# Reading a nanobody interface on a maturase-specific domain

The target is a group II intron maturase-specific domain-containing protein from Bacillota.

Target sequence: MREIRKRNKLYSLEELADIMNPILRGWANYFIKFCASEARKILDFVNLTLVRFIRFKYKTVKRSKAKAFRYLVRMAKAQPNLFYHWQMGIRPTIG

Starting nanobody, the first template, numbered sequentially along the chain: QVQLVESGGGVVQAGGSLRLSCAASGSRSNILTMAWYRQAPGNVRRLVAAIFVKNGGTNYEDSVRGRFTISRDNAENTVSLQMNSLKPEDTAIYYCNVIQLDDDEKILIFSWGQGTQVTVSS

Predicted complex (target, then binder):
Amino acid sequence: MREIRKRNKLYSLEELADIMNPILRGWANYFIKFCASEARKILDFVNLTLVRFIRFKYKTVKRSKAKAFRYLVRMAKAQPNLFYHWQMGIRPTIG
Amino acid sequence: QVQLVESGGGVVQAGGSLRLSCAASGSRSNILTMAWYRQAPGNVRRLVAAIFVKNGGTNYEDSVRGRFTISRDNAENTVSLQMNSLKPEDTAIYYCNVIQLDDDEKILIFSWGQGTQVTVSS
Repeated sequence: MREIRKRNKLYSLEELADIMNPILRGWANYFIKFCASEARKILDFVNLTLVRFIRFKYKTVKRSKAKAFRYLVRMAKAQPNLFYHWQMGIRPTIG
Repeated sequence: QVQLVESGGGVVQAGGSLRLSCAASGSRSNILTMAWYRQAPGNVRRLVAAIFVKNGGTNYEDSVRGRFTISRDNAENTVSLQMNSLKPEDTAIYYCNVIQLDDDEKILIFSWGQGTQVTVSS
């Protein structure tokens, strides 16, 4: 995520999803077949990684992990199919 | 976190072949995936091929399936992309990618090389 930010211009979340979704699909296909609990852990970490990306992308939430997390929760509610793992039900939630 | 250096790009005639190589150095713990992406002008990077380190599984973009082969050398920490039957549509900057799990921070670390140009002339 940090390296993507350093590429002259930060990607939009839609662009980031285009980059990540093929990998997320691959992880779901291969890890779930062999170790579902590890696949779930990795896919949950994707959401935390997206929170870190949002904090770097938007200065108004840079200092607030909680505000960045709530932004991601709102995005997942508005666009539940944006990232592949969200379609699988692995979405950021308040609880 | 790893540092990645790509090599093997260049100019080739349509129908030709190239082999890209990516050397990984630095902190290599908990690597989940090694992959090649490519980026044509005006577009975002798109996955070309990935190898899933734990079980050796591979994934390919449909347009390169059967023509490109990704492979990994565990001893050298190198991932390679053999590109056969190249088409002008394969022209792009190719980027090596490694994804690591940082279990302590509960995040994923995406590492990218600087990219290597592949140009396929008709």

Every structure and outcome here is computed by a structural model, not measured; the effects are likely but unverified.

## Across the three CDRs

Q: Suppose someone swapped in three mutations: Gly57 to Asn in CDR2, with Asp102 to Phe and Asp103 to Gly in CDR3. Would that be an upgrade for binding?

A: No, a downgrade, and a large one by prediction. In the template, the binder's Asp103 forms a salt bridge with the target's Lys41, Gly57 only grazes the target's Tyr30, and Asp102 has no lasting contact. The model cannot place the new design confidently. Glycine has no charge to offer Lys41, which may contribute. The template stays.

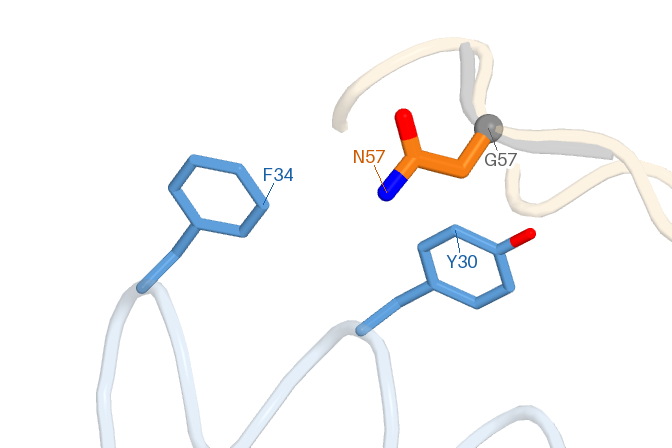
Gly57 to Asn near the target's Tyr30 and Phe34, laid onto the earlier design's pose, with the old side chain gray, the new one orange and the target's residues blue. Throughout, dashed lines are the polar contacts of just the one model drawn; the description keeps to bonds found in a majority of the models.

Q: Would Phe52 to Leu and Asn55 to Gly in CDR2, plus Lys106 to Arg in CDR3, be a step backward for this binder?

A: Yes, predicted binding worsens. The binder's Phe52 covers the target's Gly26, Trp27 and Tyr30; Leu52 keeps only the last two. Gly55 still brushes Tyr30 but loses Phe34, while Arg106 stays against Phe45 as Lys106 did. Leucine lacks the aromatic ring that suits Trp27 and Tyr30, a possible reason. The template is unchanged.

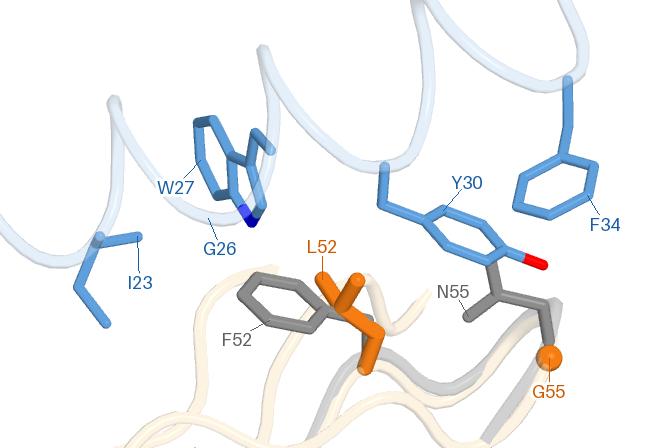
Phe52 to Leu and Asn55 to Gly, with the target's Ile23, Gly26, Trp27, Tyr30 and Phe34.

Q: Might the variant with Thr33 to Gly in CDR1, and Lys106 to Thr and Ile107 to Val in CDR3, be expected to bind the target more poorly?

A: Yes, poorer binding is expected. The binder's Thr33 loses its hydrogen bond to the target's Trp27, Thr106 merely skims Phe45 and Leu48, and Val107 keeps Thr49 and Arg52 but not Leu48. The pose also shifts: framework Tyr37 gains hydrogen bonds to Trp27 and the backbone of Ile23, while Leu47 lets go of Pro22 and Ile23. All three replacements are smaller, so they probably cover less of the target. The template holds.

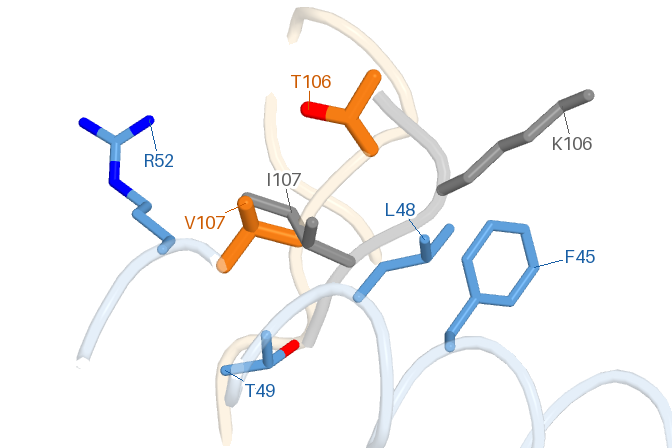
Ile107 to Val and Lys106 to Thr, with the target's Phe45, Leu48, Thr49 and Arg52.

## The end of CDR3 and the middle of CDR2

Q: Suppose someone swapped in Leu108 to Glu and Phe110 to Tyr, both in CDR3. Would that be an upgrade for binding?

A: No, a large predicted downgrade. The binder's Leu108 sits among the target's Trp27, Phe45 and Val46, and its backbone hydrogen-bonds to Thr49; Phe110 lies against Met1 and Met20. The new design has no trustworthy placement. A negative charge probably suits that greasy setting badly, though the Tyr mutation came along too. The template remains.

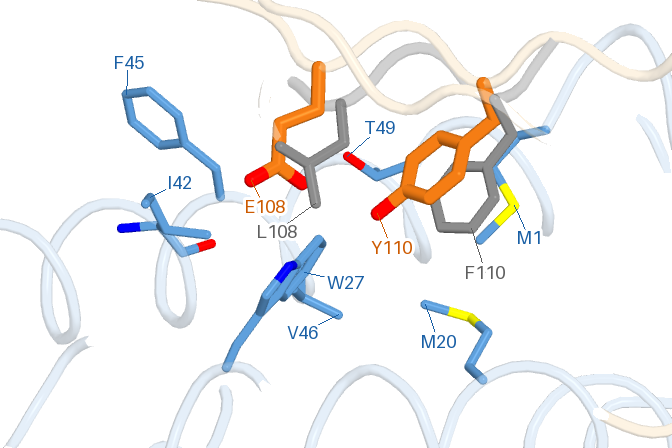
Leu108 to Glu and Phe110 to Tyr, laid onto the earlier pose, with the target's Met1, Met20, Trp27, Ile42, Phe45, Val46 and Thr49.

Q: Would Phe52 to Ser and Asn59 to Gln, both in CDR2, be a step backward for this binder?

A: Yes, predicted binding worsens greatly. The template's Phe52 covers the target's Gly26, Trp27 and Tyr30, while Asn59 just touches Pro22 and Gly26. With the mutations, the model settles on no reliable pose. Serine is small and polar, so it likely replaces Phe52's greasy surface poorly. The template carries on.

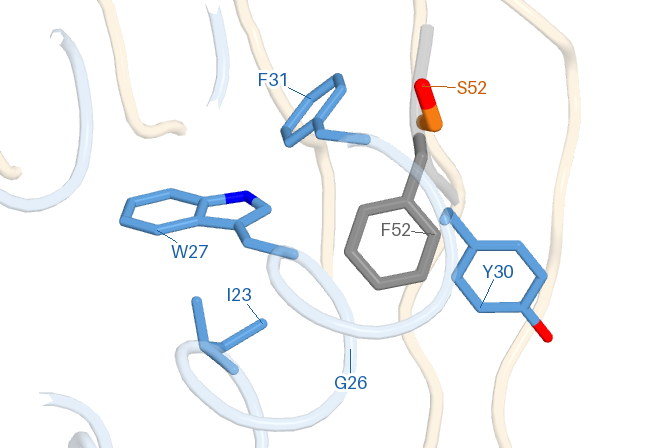
Phe52 to Ser, laid onto the earlier pose, with the target's Ile23, Gly26, Trp27, Tyr30 and Phe31.

Q: Might the variant with Asp103 to Glu and Lys106 to Arg, both in CDR3, be expected to bind the target more poorly?

A: No; it is predicted to bind better. The binder's Glu103 keeps the salt bridge with the target's Lys41, and Arg106 stays against Phe45 while adding Leu48. Both mutations preserve charge on a longer side chain, which may help reach, though their shares cannot be separated. This design becomes the template, carrying Glu103 and Arg106.

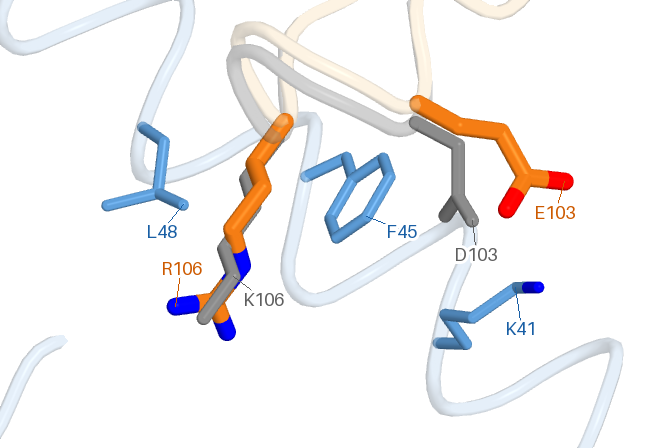
Lys106 to Arg and Asp103 to Glu, with the target's Lys41, Phe45 and Leu48.

Q: Suppose someone swapped in Arg28 to Leu in CDR1, with Ala50 to Leu and Gly57 to Ser in CDR2. Would that be an upgrade for binding?

A: No, a downgrade, predicted to be large. Locally, little looks harmful: the binder's Leu50 lightly touches the target's Ile23 and Trp27, Ser57 gains Tyr30, and residue 28 stays out of lasting contact. In CDR3, however, Glu103 loses its salt bridge with Lys41, Arg106 leaves Phe45 and Ile107 leaves Leu48. The lost charge pair may outweigh the new contact, but no single mutation can be blamed. The template stays.

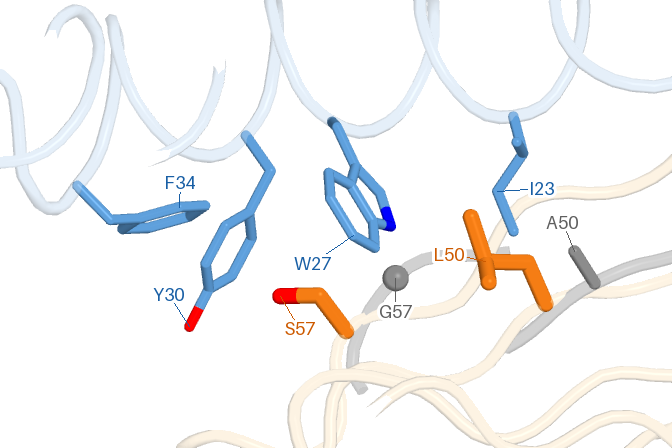
Ala50 to Leu and Gly57 to Ser, with the target's Ile23, Trp27, Tyr30 and Phe34.

## From CDR1 across to CDR3

Q: Would Leu32 to Val in CDR1 and Phe110 to Val in CDR3 be a step backward for this binder?

A: Yes, binding is predicted to worsen greatly. The binder's Leu32 rests against the target's Trp27 and Ile42, and Phe110 against Met20. The changed design has no dependable pose. Valine is greasy but smaller than either original, so too little surface may be covered. The template is kept.

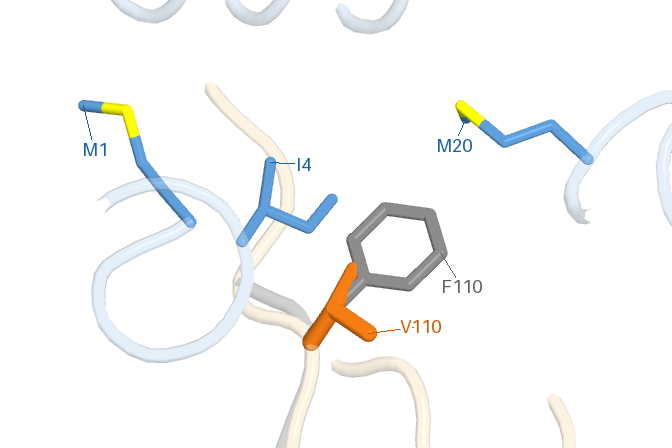
Phe110 to Val, with the target's Met1, Ile4 and Met20.

Q: Might the variant with Phe52 to Ile in CDR2 and Glu105 to Arg in CDR3 be expected to bind the target more poorly?

A: Yes, poorer binding is expected. The binder's Ile52 keeps the target's Tyr30 but loses Gly26 and Trp27. Glu105 had a salt bridge with Arg52; Arg105 puts like charges close together. Framework Tyr37 gains Ile23, while Val44 loses Glu15. The lost attraction at Arg52 is one possible cause, the reduced contact at 52 another. The template stands.

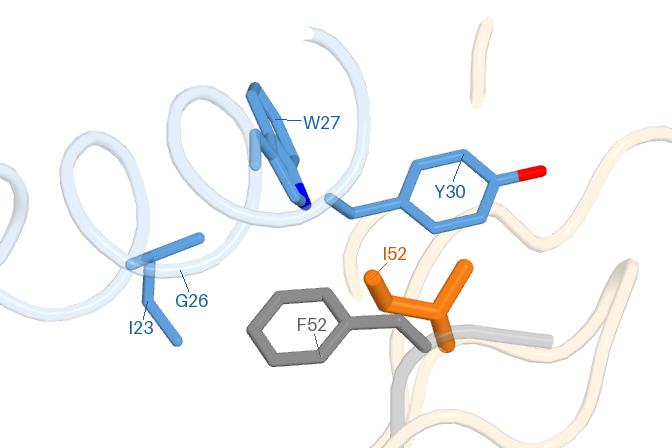
Phe52 to Ile, with the target's Ile23, Gly26, Trp27 and Tyr30.

Q: Suppose someone swapped in Phe52 to Gly in CDR2, with Arg106 to Gly and Ser111 to Phe in CDR3. Would that be an upgrade for binding?

A: No, a predicted downgrade. The binder's Gly52 barely reaches the target's Tyr30, Gly106 only brushes Phe45 and Leu48, and Phe111 loses even the light touch Ser111 had on Glu3. The pose shifts, bringing Thr33 to Tyr30 and Phe31 but pulling Leu32 off Trp27 and Tyr37 off Ile19. Glycine has no side chain to fill the space, a likely handicap at both positions. The template survives.

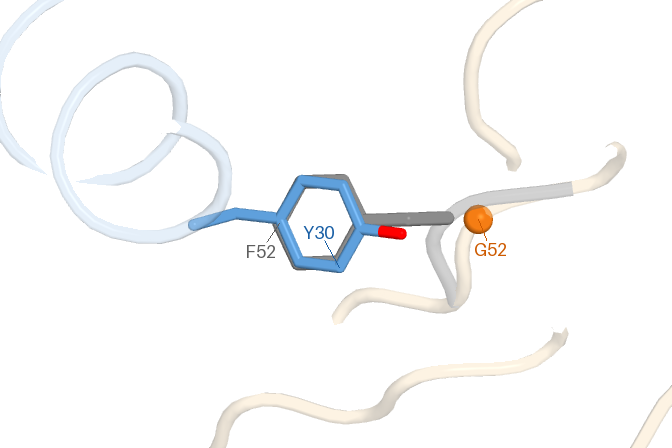
Phe52 to Gly beside the target's Tyr30, with the old binder laid onto the new pose.

Q: Would Ile107 to Val, Leu108 to Tyr and Phe110 to Pro, all in CDR3, be a step backward for this binder?

A: Yes, predicted binding worsens by a large margin. In the template, Ile107 meets the target's Leu48, Thr49 and Arg52; Leu108 meets Trp27 and Val46, with its backbone hydrogen-bonded to Thr49; Phe110 meets Met20. The replacement design gives no pose to rely on. Losing the aromatic ring at 110 may matter, but three mutations moved together. The template remains.

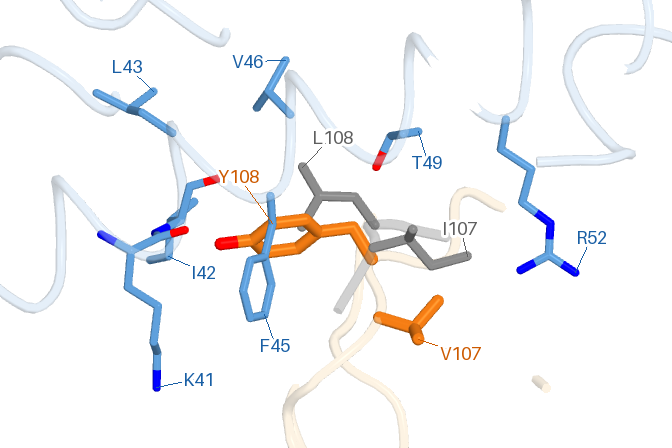
Leu108 to Tyr and Ile107 to Val, laid onto the earlier pose, with the target's Lys41, Ile42, Leu43, Phe45, Val46, Thr49 and Arg52.

Q: Might the variant with Ile99 to Val, Leu101 to Ala and Glu105 to Arg, all in CDR3, be expected to bind the target more poorly?

A: No; it is predicted to bind better. The binder's Val99 keeps the target's Trp27 but drops Ile23, and Ala101 stays against Phe45. Arg105 again swaps a salt bridge for a like charge near Arg52, so that exchange does not rule out a gain. Elsewhere, Arg45 reaches Ile19, Glu103 reaches Phe45 and Leu108 reaches Ile42. Smaller side chains at 99 and 101 may let neighbors settle closer. All three mutations join the template.

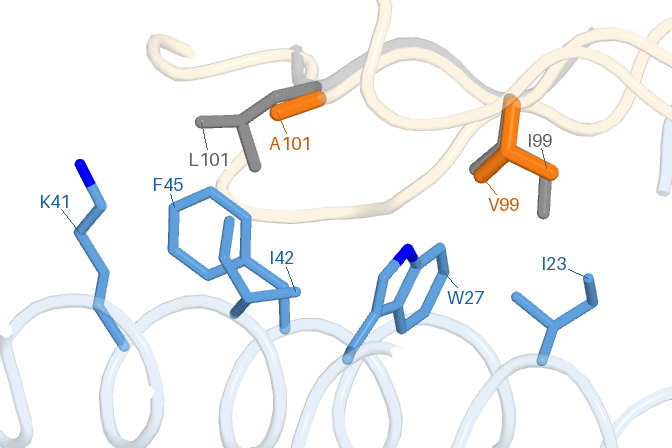
Leu101 to Ala and Ile99 to Val, with the target's Ile23, Trp27, Lys41, Ile42 and Phe45.

## CDR3, from 102 to 110

Q: Suppose someone swapped in Arg106 to Trp, Leu108 to Gln and Phe110 to Ser. Would that be an upgrade for binding?

A: No, a large predicted downgrade. The template's Arg106 lies on the target's Phe45 and Leu48, Leu108 on Trp27, Ile42, Phe45 and Val46, and Phe110 on Met1 and Met20. None of the replacements can be placed with confidence. Gln and Ser bring polarity to greasy surroundings, a plausible problem. The template stays.

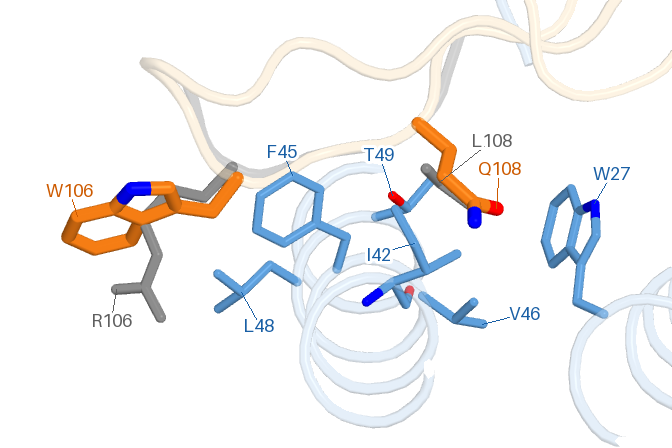
Leu108 to Gln and Arg106 to Trp, laid onto the earlier pose, with the target's Trp27, Ile42, Phe45, Val46, Leu48 and Thr49.

Q: Would Asp102 to Tyr, Ile107 to Val and Leu108 to Pro be a step backward for this binder?

A: Yes, much weaker binding is predicted. Asp102 only skims the target's Phe45, but Ile107 touches Leu48, Thr49 and Arg52, and Leu108 has its greasy neighbors plus the backbone hydrogen bond to Thr49. The new pose is too uncertain to read. Val and Pro are both smaller than what they replace, which may leave gaps. The template is retained.

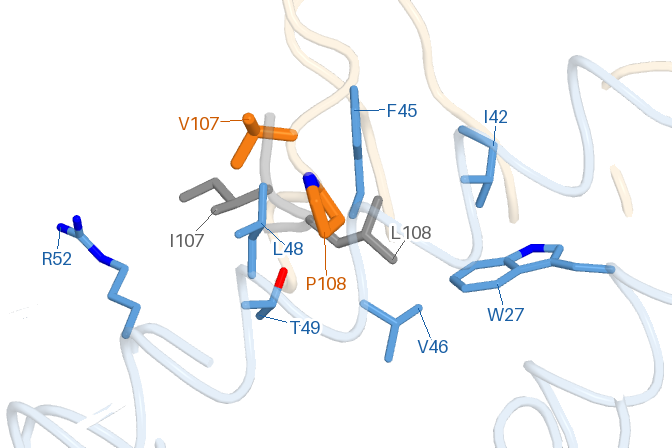
Leu108 to Pro and Ile107 to Val, laid onto the earlier pose, with the target's Trp27, Ile42, Phe45, Val46, Leu48, Thr49 and Arg52.

Q: Might the variant with Leu32 to Val in CDR1, and Arg106 to Leu and Leu108 to Asp in CDR3, be expected to bind the target more poorly?

A: Yes, far poorer binding is expected. The binder's Leu32 touches the target's Trp27 and Ile42, Arg106 touches Phe45 and Leu48, and Leu108 joins both groups. The model offers no firm arrangement for the replacements. Asp places a charge where Leu108 met mostly greasy side chains, a likely but unisolated cause. The template persists.

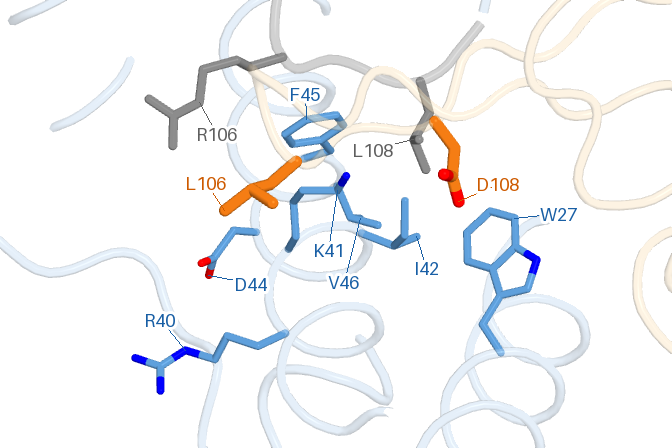
Leu108 to Asp and Arg106 to Leu, laid onto the earlier pose, with the target's Trp27, Arg40, Lys41, Ile42, Asp44, Phe45 and Val46.

## CDR2 and its neighbors

Q: Suppose someone swapped in Arg28 to Leu in CDR1, Phe52 to Ile in CDR2 and Val99 to Ile in CDR3. Would that be an upgrade for binding?

A: No, more of a wash, by prediction. The binder's Ile52 loses the target's Gly26 but gains Tyr30, and Ile99 adds Ile23 to Trp27. Thr33 trades packing on Trp27 for a hydrogen bond to it, Asn59 hydrogen-bonds to the backbone of Pro22, and Phe110 loses Met1. Gains and losses may roughly cancel. The template is not replaced.

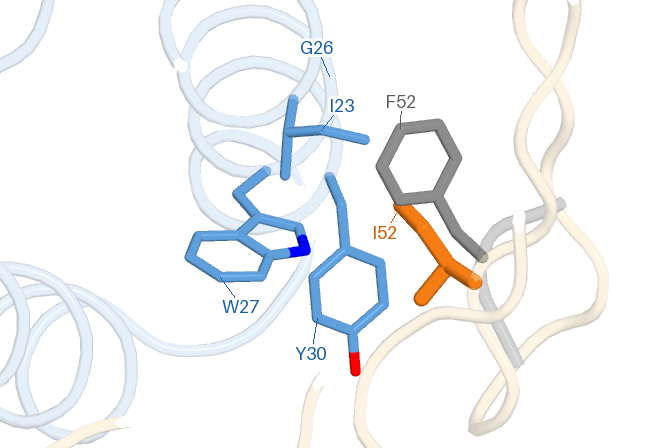
Phe52 to Ile, with the target's Ile23, Gly26, Trp27 and Tyr30.

Q: Would Asp102 to Ser, Arg106 to Tyr and Phe110 to Trp, all in CDR3, be a step backward for this binder?

A: Yes, predicted binding worsens greatly. The template's Arg106 lies along the target's Phe45 and Leu48, and Phe110 meets Met1 and Met20; Asp102 contributes little. No confident contacts replace these. Trp is aromatic like Phe but bulkier, so it may not fit. The template stays.

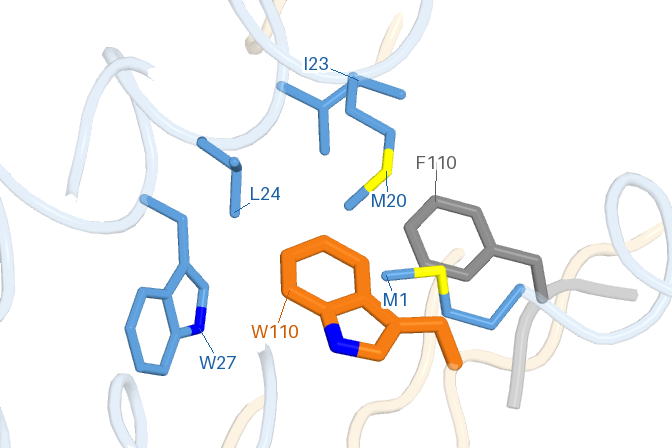
Phe110 to Trp, with the target's Met1, Met20, Ile23, Leu24 and Trp27.

Q: Might the variant with Arg28 to Leu in CDR1, Ala50 to Leu in CDR2 and Asp104 to Thr in CDR3 be expected to bind the target more poorly?

A: No; it is predicted to bind better. The binder's Leu50 now presses against the target's Ile23, which Ala50 only grazed, while residues 28 and 104 have no lasting contact before or after. Thr33 gains a hydrogen bond to Trp27 and Phe110 gains Trp27, though Tyr37 loses Ile19 and Phe52 loses Gly26. Leucine's larger greasy side chain may help at Ile23. This design is the new template.

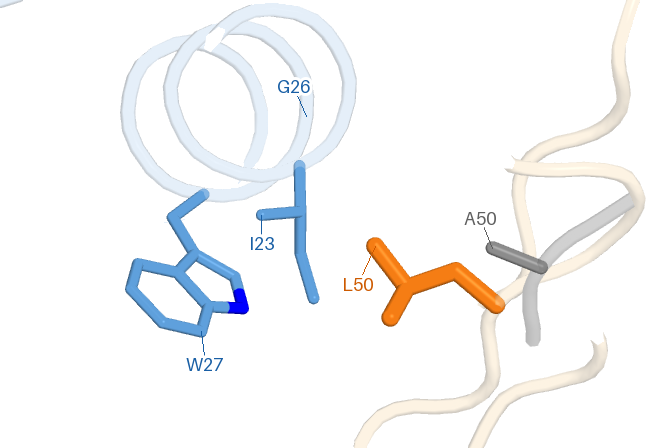
Ala50 to Leu, with the target's Ile23, Gly26 and Trp27.

Q: Suppose someone swapped in Thr33 to Phe in CDR1, Thr58 to Met in CDR2 and Glu103 to Val in CDR3. Would that be an upgrade for binding?

A: No, a large predicted downgrade. The template's Thr33 packs against and hydrogen-bonds to the target's Trp27, and Glu103 pairs with Lys41 while touching Phe45; Thr58 has no lasting contact. The model finds no convincing pose afterward. Valine cannot form a salt bridge with Lys41, one plausible factor. The template stays.

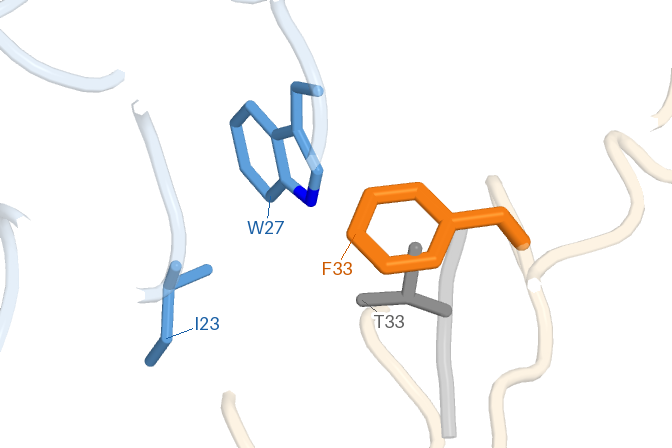
Thr33 to Phe, with the target's Ile23 and Trp27.

## The interface as a whole

The best design is therefore the template with Leu28, Leu50, Val99, Ala101, Glu103, Thr104, Arg105 and Arg106, predicted to bind far better than the start.

Final sequence: QVQLVESGGGVVQAGGSLRLSCAASGSLSNILTMAWYRQAPGNVRRLVALIFVKNGGTNYEDSVRGRFTISRDNAENTVSLQMNSLKPEDTAIYYCNVVQADETRRILIFSWGQGTQVTVSS

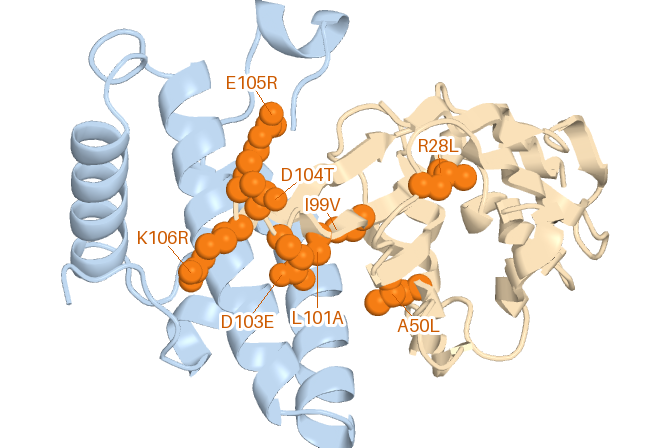
The whole final complex, with the target pale blue, the binder pale orange and the side chains that differ from the start as orange spheres.

What does this target want from a binder? The predictions favor a greasy core around the target's Trp27, edged by charge. Leu108 and Phe110 are its most consistent features: every replacement tried at either came in a far weaker design, though always with other mutations. Keep a mid-sized greasy side chain at 108 and Phe at 110. Leu32 and Ile107 also look worth keeping, with the same caveat.

At 52, an aromatic side chain is the safest choice; Ser and Gly appeared only in weaker designs, while Ile once came out even. At 50, Leu suits Ile23, but its company matters, since it appeared in both a better and a far worse design.

At 103, favor an acid facing Lys41; designs with Gly or Val there fared far worse. At 106, Arg suits Phe45, though it does not guarantee a gain. Arg105 remains unsettled: it sits near the target's Arg52, yet belongs to the best design. Above all, avoid charged or polar side chains at 108.